# Design review: a nanobody against a Bacillales DUF4279 protein

This site on a DUF4279 domain-containing protein from Bacillales posed a problem of mixed chemistry. Aliphatic and aromatic side chains on its strands lay among acidic and basic groups, so a binder had to cover nonpolar surface while accommodating charges that are costly to shield from water.

Target sequence: MNKDSATFFFNKDQAYIRFLIGVDDEVWPIDKFTKEIGVTPTEAYKTGDVYKRGARSLTRYATVWSIDTGDVFLRYEEEESKKIIESLIAPLKSKVDLINEYREKYNLVCIFFIHYKFFDAQTPGMRLHPSVISFANNVEAIIDVYIDNEKSLDTQSNF

Starting nanobody: EVQLLESGGGLVQPGGSLRLSCAASGFTYKNDILSWVRQAPGKGPEWVSGISGKKGRTYYADSVQGRFTISRDNSKNTLYLQMNSLRAEDTAVYYCARINALKFDYLGGLGAIESRGQGTLVTVSS

Backbone model:
Amino acid sequence: MNKDSATFFFNKDQAYIRFLIGVDDEVWPIDKFTKEIGVTPTEAYKTGDVYKRGARSLTRYATVWSIDTGDVFLRYEEEESKKIIESLIAPLKSKVDLINEYREKYNLVCIFFIHYKFFDAQTPGMRLHPSVISFANNVEAIIDVYIDNEKSLDTQSNF
Amino acid sequence: EVQLLESGGGLVQPGGSLRLSCAASGFTYKNDILSWVRQAPGKGPEWVSGISGKKGRTYYADSVQGRFTISRDNSKNTLYLQMNSLRAEDTAVYYCARINALKFDYLGGLGAIESRGQGTLVTVSS
């Protein structure tokens, strides 16, 4: 049975998971890194690149190489959340030495960014499996979790 | 934890100048952009200017480019905003903020704020 065809309609919660390697204010050879690591990034850009956010033109403050899941629907089952994160990092697990070589040479930071978006349903749990924790530790990644509750955001205060 | 305290706001006529200060205490991480954000009465917050922690590169919103100058004095751990040629539209509460440069592209300037001060009011009026 195809797991992608199974959806829990009472759970509309989503996650966005991104692993990034970057540094602010500087440039590092992300094109060379891409060839050596053999993984096509979801997004890569350099400090000073111009991009759009809505109608605004903005300038990148950092040089970043990243892979992400896009927005994915969450399920209560542990196996699905483990599979999502492990599938993201699977191509990188054998590349820890290369990642660390670049990290040390260019003083880069690795971040796992996890953005939960949930509604007034019961708050989902997420479990970080030991293999994911081991990979993050091996590349000295920070794990950052950002949580939105769509209903509580409707009543947000001003700045 | 970093604490940020703004000062230097006040009442000024159009065309005038002010210099805002932000005293930082605590530790500033090297991937932080120190920034000024403002909120005019009845409007949403707006990012104004930022300065990077390593090379001191400066960034400005289009609305203030050429009129405002951000700077930093590392010996005093103080961020400054020199505001020249002030206009009525510059009336706002001005906040000093730490913004994470590596998360800015996803969260935006306001979403990527790690910490901010309580603000200082600038009023530009005849």
């Amino acid at each position: 049975m195809n797991k992608d065809s199974a959806t829990f309609f009472f759970n509309k919660d989503q996650a966005y998971i991104r692993f990034l390697i970057g540094v602010d204010d500087e440039v590092w050879p992300i094109d060379k890194f891409t060839k050596e690591i053999g993984v096509t990034p979801t997004e890569a850009y350099k400090t000073g690149d111009v991009y759009k956010r809505g109608a605004r033109s903005l300038t990148r403050y950092a040089t970043v190489w990243s892979i992400d899941t896009g927005d994915v629907f969450l399920r209560y089952e542990e196996e699905e959340s483990k599979k999502i994160i492990e599938s993201l990092i699977a191509p990188l697990k054998s590349k820890v030495d290369l990642i660390n070589e670049y990290r040390e040479k260019y003083n880069l930071v690795c971040i796992f960014f996890i953005h939960y978006k949930f509604f007034d349903a019961q708050t989902p749990g997420m479990r970080l499996h030991p293999s994911v924790i081991s990979f993050a530790n091996n590349v000295e990644a920070i794990i950052d979790v950002y949580i939105d509750n769509e209903k509580s955001l409707d009543t947000q205060s001003n700045f | 934890e970093v604490q940020l305290l703004e000062s230097g706001g006040g009442l000024v006529q159009p065309g005038g100048s002010l210099r805002l200060s932000c005293a930082a205490s605590g530790f500033t991480y090297k991937n932080d952009i120190l920034s000024w954000v403002r909120q005019a009465p009845g409007k949403g917050p707006e990012w104004v200017s930022g300065i990077s922690g390593k090379k001191g590169r400066t960034y400005y919103a289009d609305s203030v480019q050429g009129r405002f100058t951000i700077s930093r004095d590392n010996s005093k751990n103080t961020l400054y905003l020199q505001m020249n040629s002030l206009r009525a539209e510059d009336t706002a509460v001005y906040y000093c903020a730490r913004i994470n440069a590596l998360k800015f592209d996803y969260l935006g300037g306001l979403g990527a704020i790690e910490s901010r001060g309580q603000g200082t009011l600038v009023t530009v009026s005849s």

All structures and binding effects here were model predictions, and experiments might show otherwise. Numbering is sequential along each chain, with no antibody scheme applied.

In the starting model, the binder's CDR2 faced the target's acidic Asp24 and Asp25. CDR3 reached across the target's nonpolar Leu20, Ile111 and Phe113 and its charged Arg18, Arg60 and Asp144, while all three CDRs met target Tyr61. Each candidate was built on and compared with the working design, the best one up to that point.

## 1. Lys54Tyr/Lys103Tyr

Lys54Tyr in CDR2 with Lys103Tyr in CDR3 was computed to be unfavorable, and the starting design stayed. Position 54 gave up a salt bridge to target Asp24 for only glancing contact. Position 103 traded its salt bridge to target Asp144 for hydrogen bonds to Asp144 and Tyr146 and a seat against Leu20, Ile111 and Phe113. The poorly compensated loss at 54 seemed the likelier cost.

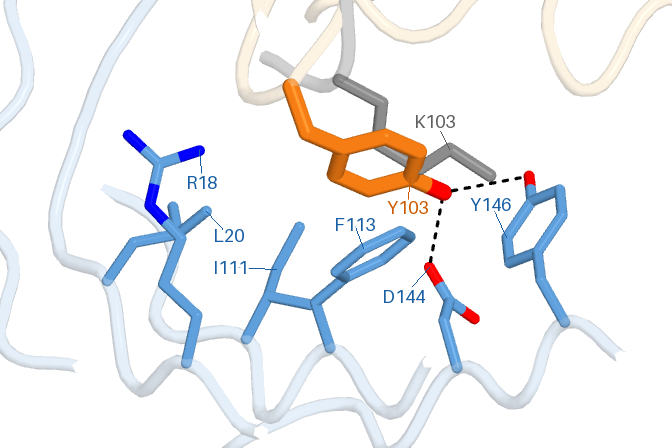
Lys103Tyr near target Leu20, Ile111, Phe113, Asp144 and Tyr146, with the old side chain gray, the new one orange and target residues blue. Throughout, dashed lines are the polar contacts of just the one model drawn; the text counts only contacts that most of the models share.

## 2. Ile33Ala/Lys103Tyr/Tyr106Phe

With Ile33Ala in CDR1 and Lys103Tyr/Tyr106Phe in CDR3, the modelled interface improved, and this became the working design. Tyr103 again covered the target's nonpolar patch and hydrogen bonded to Asp144. Ala33 still reached target Tyr61, while Phe106 left target Tyr16 and His115 to lie against Arg18 and Phe113. Tyrosine plausibly suited a greasy surface bordered by an acid, although no single change could be credited.

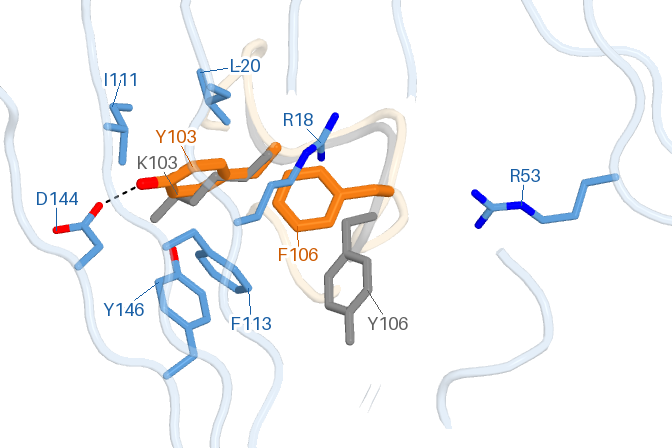
Tyr106Phe and Lys103Tyr with target Arg18, Leu20, Phe113 and Asp144.

## 3. Gly53Gln/Tyr103Gln/Phe106Tyr

Gly53Gln in CDR2, joined by Tyr103Gln/Phe106Tyr, underperformed in silico and was dropped. Gln53 only grazed target Asp24 and Asp25. Gln103 retained just Phe113 among the tyrosine's target partners, while Tyr106 recovered its hydrogen bond to target His115. That bond apparently could not make up for the lost coverage at 103.

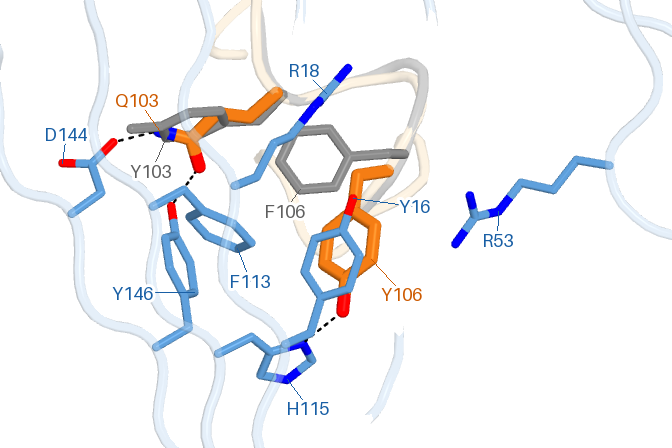
Phe106Tyr and Tyr103Gln with target Tyr16, Phe113, His115 and Asp144.

## 4. Ala33Val/Lys55Gly

Ala33Val/Lys55Gly was expected to hurt and was not kept. Val33 touched target Tyr61 as alanine had. In CDR2, Gly55 lost the lysine's contact and backbone hydrogen bond with target Asp25, and neighboring Lys54 lost its salt bridge to target Asp24. A flexible glycine may have loosened the loop along this acidic edge.

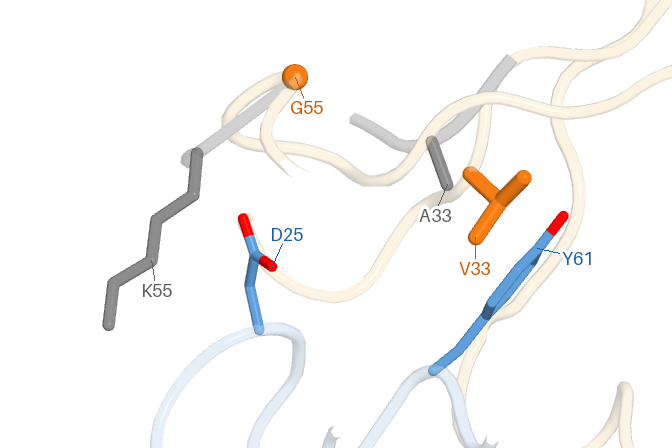
Ala33Val and Lys55Gly with target Asp25 and Tyr61.

## 5. Ala33Val/Asp105Gly

Pairing Ala33Val with Asp105Gly in CDR3 made the modelled interface deteriorate sharply, so the working design stood. Asp105 had rested against target Tyr45 and Arg60 and hydrogen bonded to Tyr51 and the Tyr61 backbone. Glycine preserved only a backbone bond to target Arg53. Since Val33 still met target Tyr61, the vanished polar network was the more evident explanation.

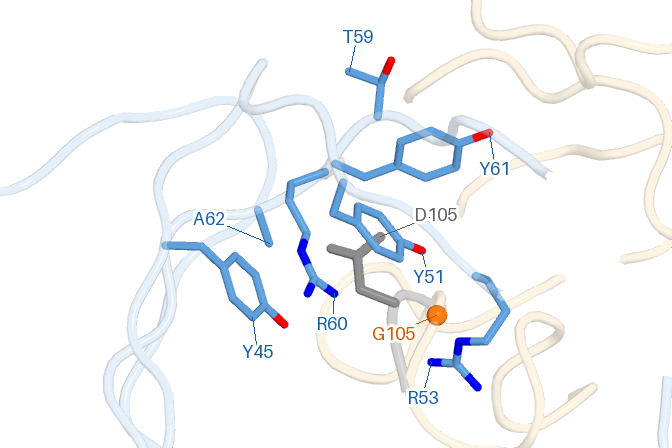
Asp105Gly among target Tyr45, Tyr51, Arg53, Arg60 and Tyr61.

## 6. Ser52Thr/Ala101Gly

Ser52Thr in CDR2 and Ala101Gly in CDR3 were together strongly disfavored by the calculation and were discarded. Thr52 kept the hydrogen bond to target Asp25 and also reached Tyr61. Gly101, however, largely withdrew from target Asp24 and left Tyr61. Binder Ala33 also lost that ring, and Lys54 lost its salt bridge. Removing a methyl at 101 while adding one at 52 may have disturbed a close fit.

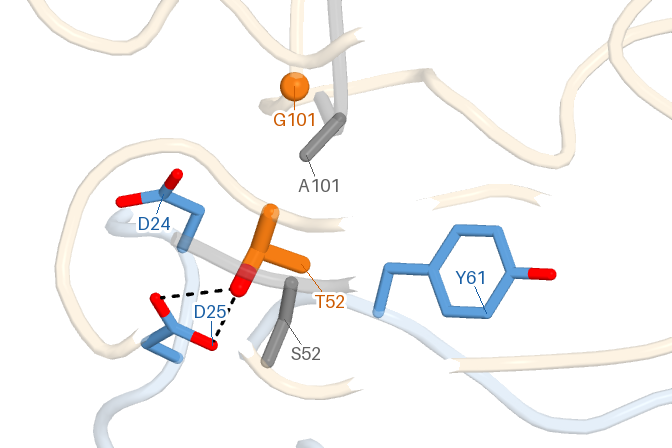
Ser52Thr and Ala101Gly with target Asp24, Asp25 and Tyr61.

## 7. Tyr103Lys/Gly111Phe

The CDR3 pair Tyr103Lys/Gly111Phe underperformed badly in silico and was set aside. Lys103 restored the salt bridge to target Asp144 but abandoned the nonpolar patch, and binder Phe111 found only target Gln156. The result suggested that aromatic coverage was worth more than charge pairing at 103, though replacing a loop glycine could have carried its own cost.

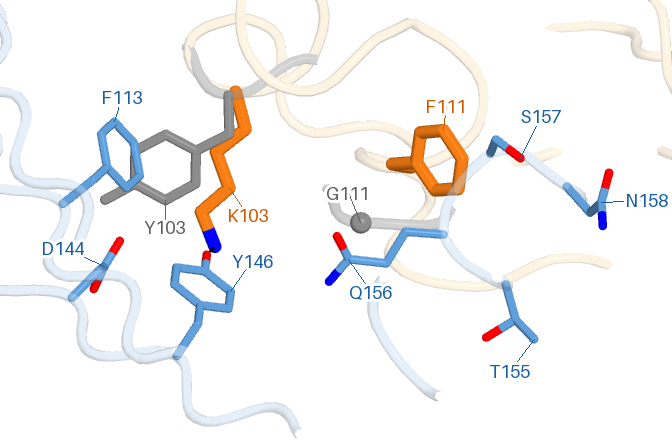
Tyr103Lys and Gly111Phe with target Phe113, Asp144, Tyr146 and Gln156.

## 8. Lys55Asn/Leu102Tyr

Lys55Asn/Leu102Tyr was computed to be highly unfavorable, leaving the working design in place. In CDR3, Tyr102 extended beyond the leucine's target partners, Gly22 and Val23, to others including Leu20, Val109 and Ile111. Asn55 added hydrogen bonds to target Asp25, although Lys54 lost its salt bridge and backbone bond. These generally richer contacts did not explain so large a setback. Crowding at 102 and the missing positive charge were both possibilities.

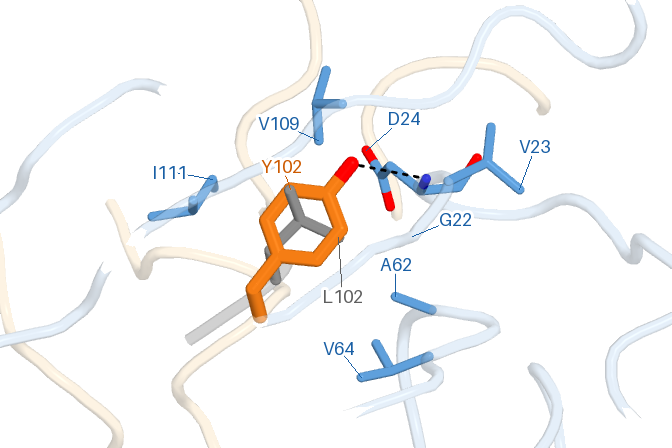
Leu102Tyr among target Gly22, Val23, Asp24, Val109 and Ile111.

## 9. Tyr103Phe/Phe106Tyr/Gly111Leu

After Tyr103Phe/Phe106Tyr/Gly111Leu, the modelled interface deteriorated markedly, and none of the changes was retained. Phe103 held most of the nonpolar patch but lost target Tyr146 and the hydrogen bond to Asp144. Tyr106 bonded to target His115 again, and Leu111 scarcely reached the target. The hydroxyl at 103 may have mattered by satisfying a partly covered carboxylate, but its effect was not isolated.

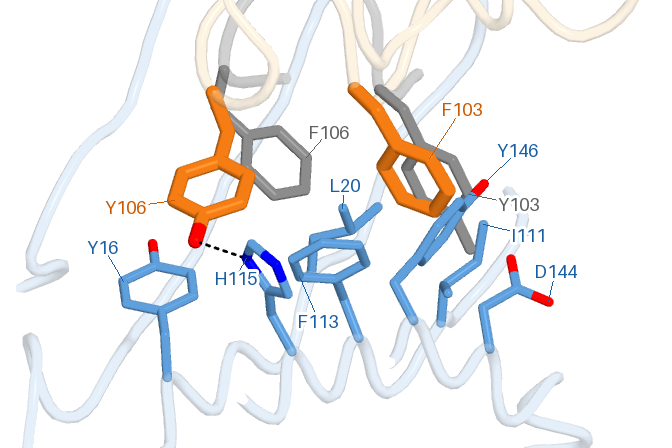
Tyr103Phe and Phe106Tyr with target Phe113, His115, Asp144 and Tyr146.

## 10. Ala33Met/Ser52Arg

Ala33Met/Ser52Arg was disfavored by the calculation and went no further. Met33 lost steady contact with target Tyr61. Arg52 exchanged the serine's hydrogen bond to target Asp25 for a salt bridge to Asp24 and a bond to the Tyr61 backbone. Binder Lys54 lost its own bridge to Asp24, so the arginine seemed to displace an existing interaction.

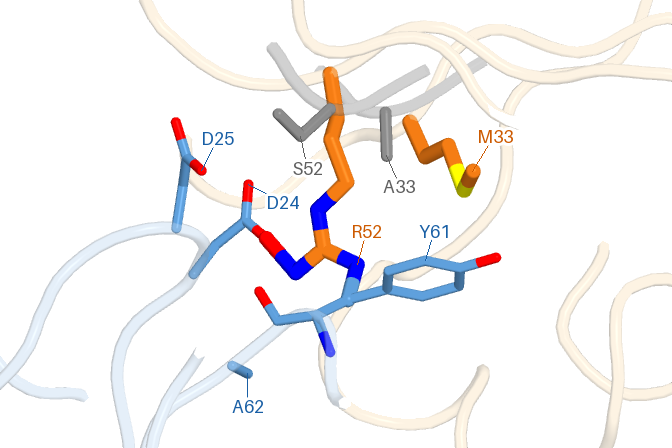
Ser52Arg and Ala33Met with target Asp24, Asp25, Tyr61 and Ala62.

## 11. Tyr59Glu/Asp105Asn

Tyr59Glu in CDR2, combined with Asp105Asn, was expected to hurt, and the working design remained. Binder Glu59 gained hydrogen bonds to target Thr59. Asn105 preserved much of the aspartate's network but lost the backbone bond to target Arg53. Meanwhile binder Asp32 came close to target Asp24 and the Lys54 salt bridge disappeared, which suggested poorer electrostatics at the acidic edge.

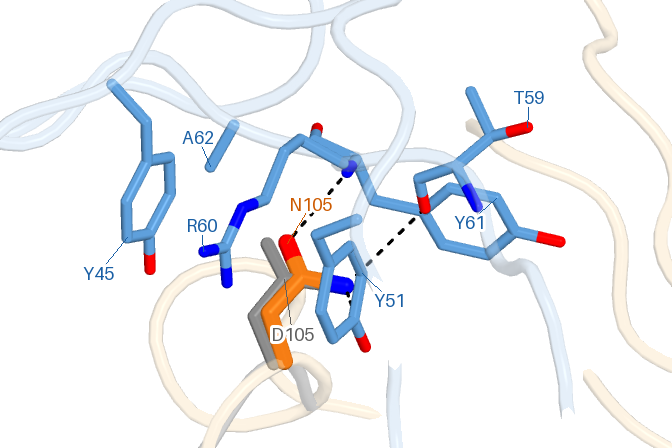
Asp105Asn among target Tyr45, Tyr51, Arg60 and Tyr61.

## 12. Ala101Ser/Gly109Pro

The CDR3 pair Ala101Ser/Gly109Pro outperformed the working design in silico and replaced it. Ser101 stayed against target Asp24 and Tyr61 while adding a hydrogen bond to Asp24. Pro109 met target Leu58, where glycine had made no lasting contact, and the backbone bond to target Arg53 passed from binder Asp105 to Leu107. A small donor and a stiffer loop could each have contributed.

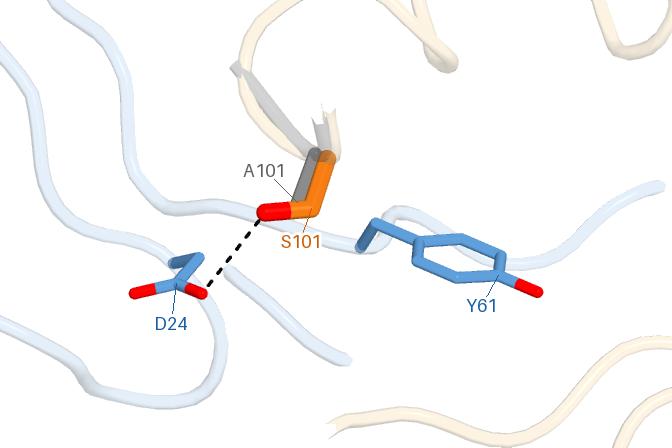
Ala101Ser beside target Asp24 and Tyr61.

## 13. Arg57Asp/Ser101Lys/Phe106Glu

Arg57Asp/Ser101Lys/Phe106Glu was computed to be strongly unfavorable and was rejected. In CDR2, Asp57 left the target, forfeiting the arginine's salt bridge to Asp25. Lys101 bridged to that target residue instead but lost the hydrogen bond to Asp24. Glu106 placed a carboxylate against target Phe113 without pairing with Arg18. Acids probably suited neither the acidic edge nor the aromatic surface.

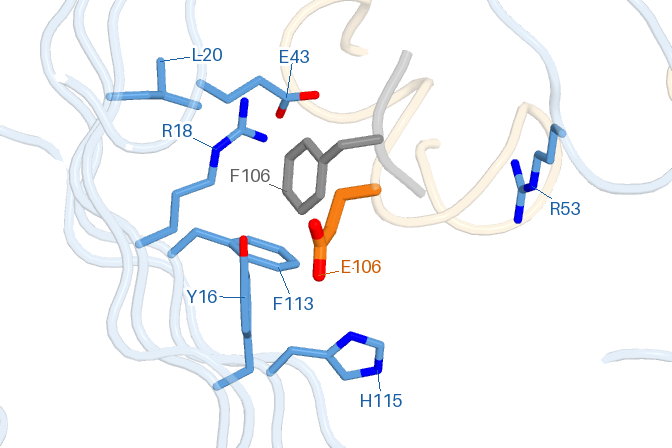
Phe106Glu near target Tyr16, Arg18, Arg53 and Phe113.

## 14. Asp32Ser/Ile99Ser

Asp32Ser in CDR1 with Ile99Ser in CDR3 was computed to be about neutral and was not adopted. Neither original residue had engaged the target steadily. Ser32 merely brushed target Asp24, and Ser99 stayed out of contact. Additions elsewhere, including a hydrogen bond from binder Lys30 to target Asn107, brought no clear benefit.

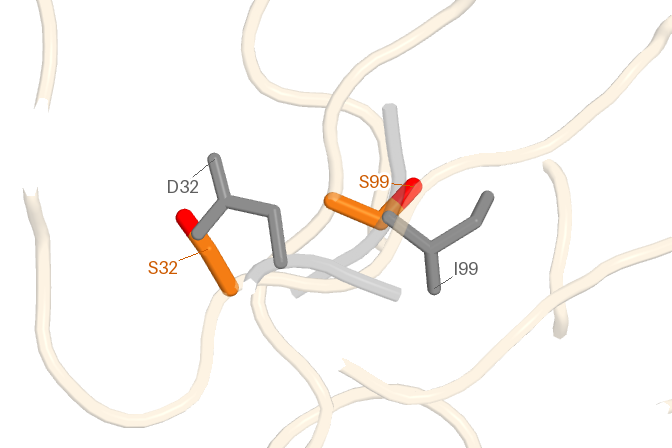
Asp32Ser and Ile99Ser, with no target residue near enough to be drawn.

## 15. Gly50Glu/Phe104Ile/Asp105Glu

Gly50Glu in CDR2 with Phe104Ile/Asp105Glu in CDR3 was expected to hurt considerably, so nothing was carried forward. Glu50 and Ile104 both lay against target Tyr61. Glu105 formed a salt bridge with target Arg60 and a hydrogen bond with Tyr45, but lost the bonds to Tyr51 and the backbone of Tyr61 and Ala62. The longer acid may have fitted this niche poorly, or Glu50 may have crowded Tyr61.

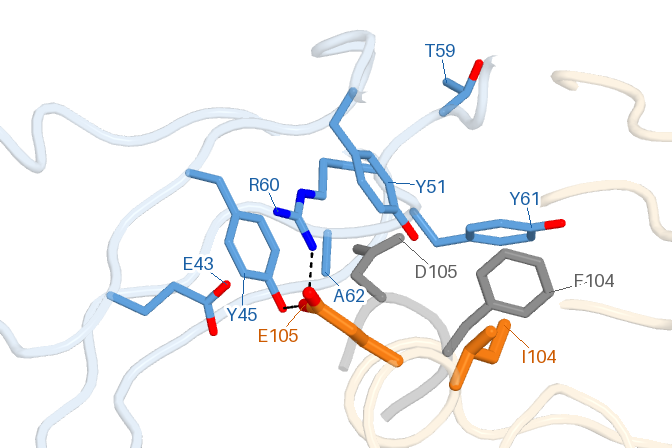
Asp105Glu and Phe104Ile with target Tyr45, Tyr51, Arg60, Tyr61 and Ala62.

## 16. Ser52Thr/Lys55Arg

With the CDR2 changes Ser52Thr/Lys55Arg, the modelled interface deteriorated, and the working design was kept. Thr52 maintained the hydrogen bond to target Asp25 and touched Tyr61. Arg55 held on to target Asp25 and added a salt bridge to Glu26. With no contact lost, the interactions did not account for the outcome.

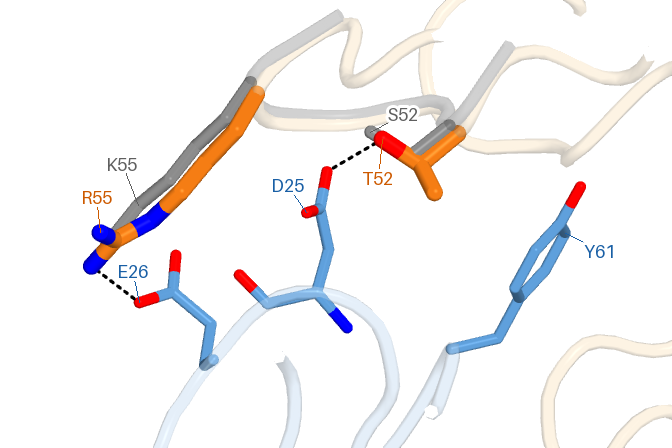
Lys55Arg and Ser52Thr with target Asp25, Glu26 and Tyr61.

## 17. Leu34Met/Phe104Ile

Leu34Met in CDR1 with Phe104Ile was favored by the calculation and became the working design. Position 34 had no steady target contact before or after, and Ile104 leaned on target Tyr61 as phenylalanine had. Binder Arg57 gained contact with target Thr47, while hydrogen bonds to target Tyr51 and Phe159 were lost. The contacts left the gain unexplained, though subtler loop packing was conceivable.

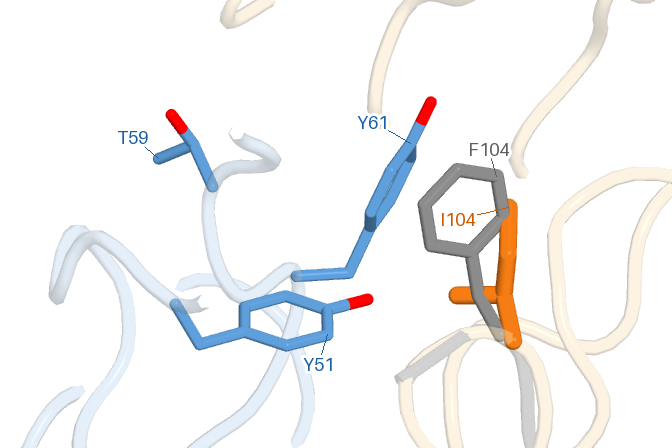
Phe104Ile near target Tyr51, Thr59 and Tyr61.

## The resulting design and what the predictions favored

Candidate 17 was the best overall. It far outperformed the start in silico, and its interface was predicted with confidence. It carried Ile33Ala/Leu34Met/Ala101Ser/Lys103Tyr/Phe104Ile/Tyr106Phe/Gly109Pro.

Final sequence: EVQLLESGGGLVQPGGSLRLSCAASGFTYKNDAMSWVRQAPGKGPEWVSGISGKKGRTYYADSVQGRFTISRDNSKNTLYLQMNSLRAEDTAVYYCARINSLYIDFLGPLGAIESRGQGTLVTVSS

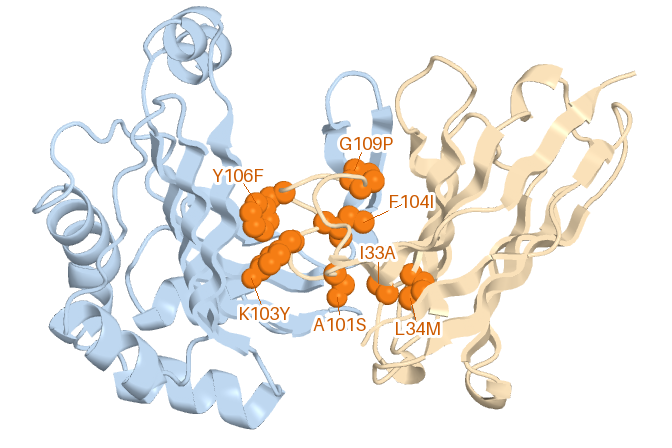
The whole final complex, with the target pale blue, the binder pale orange and side chains that differ from the start as orange spheres.

Because changes always came in groups, preferences at single positions remained inferences. In CDR3, the predictions favored tyrosine at 103, its ring covering target Leu20, Ile111 and Phe113 and its hydroxyl available to Asp144. They also favored aspartate at 105, bonding to the target backbone at Tyr61 and Ala62, and a small donor such as serine at 101 beside target Asp24. Nonpolar binder residues completed this surface: Leu102 by target Gly22 and Val23, Ile104 on Tyr61, Phe106 and Leu107 on Phe113, and Pro109 on Leu58.

Along the target's acidic Asp24, Asp25 and Glu26, the predictions favored a compact serine at binder position 52 and the positive Lys54, Lys55 and Arg57, with a small alanine at 33 against target Tyr61. They disfavored candidates that removed those positive charges, enlarged residues 33, 52, 102 or 111, replaced Tyr103 or Asp105, or put an acid at 106. Extra contacts and new salt bridges were often not enough for a predicted gain, particularly when they displaced interactions already in place.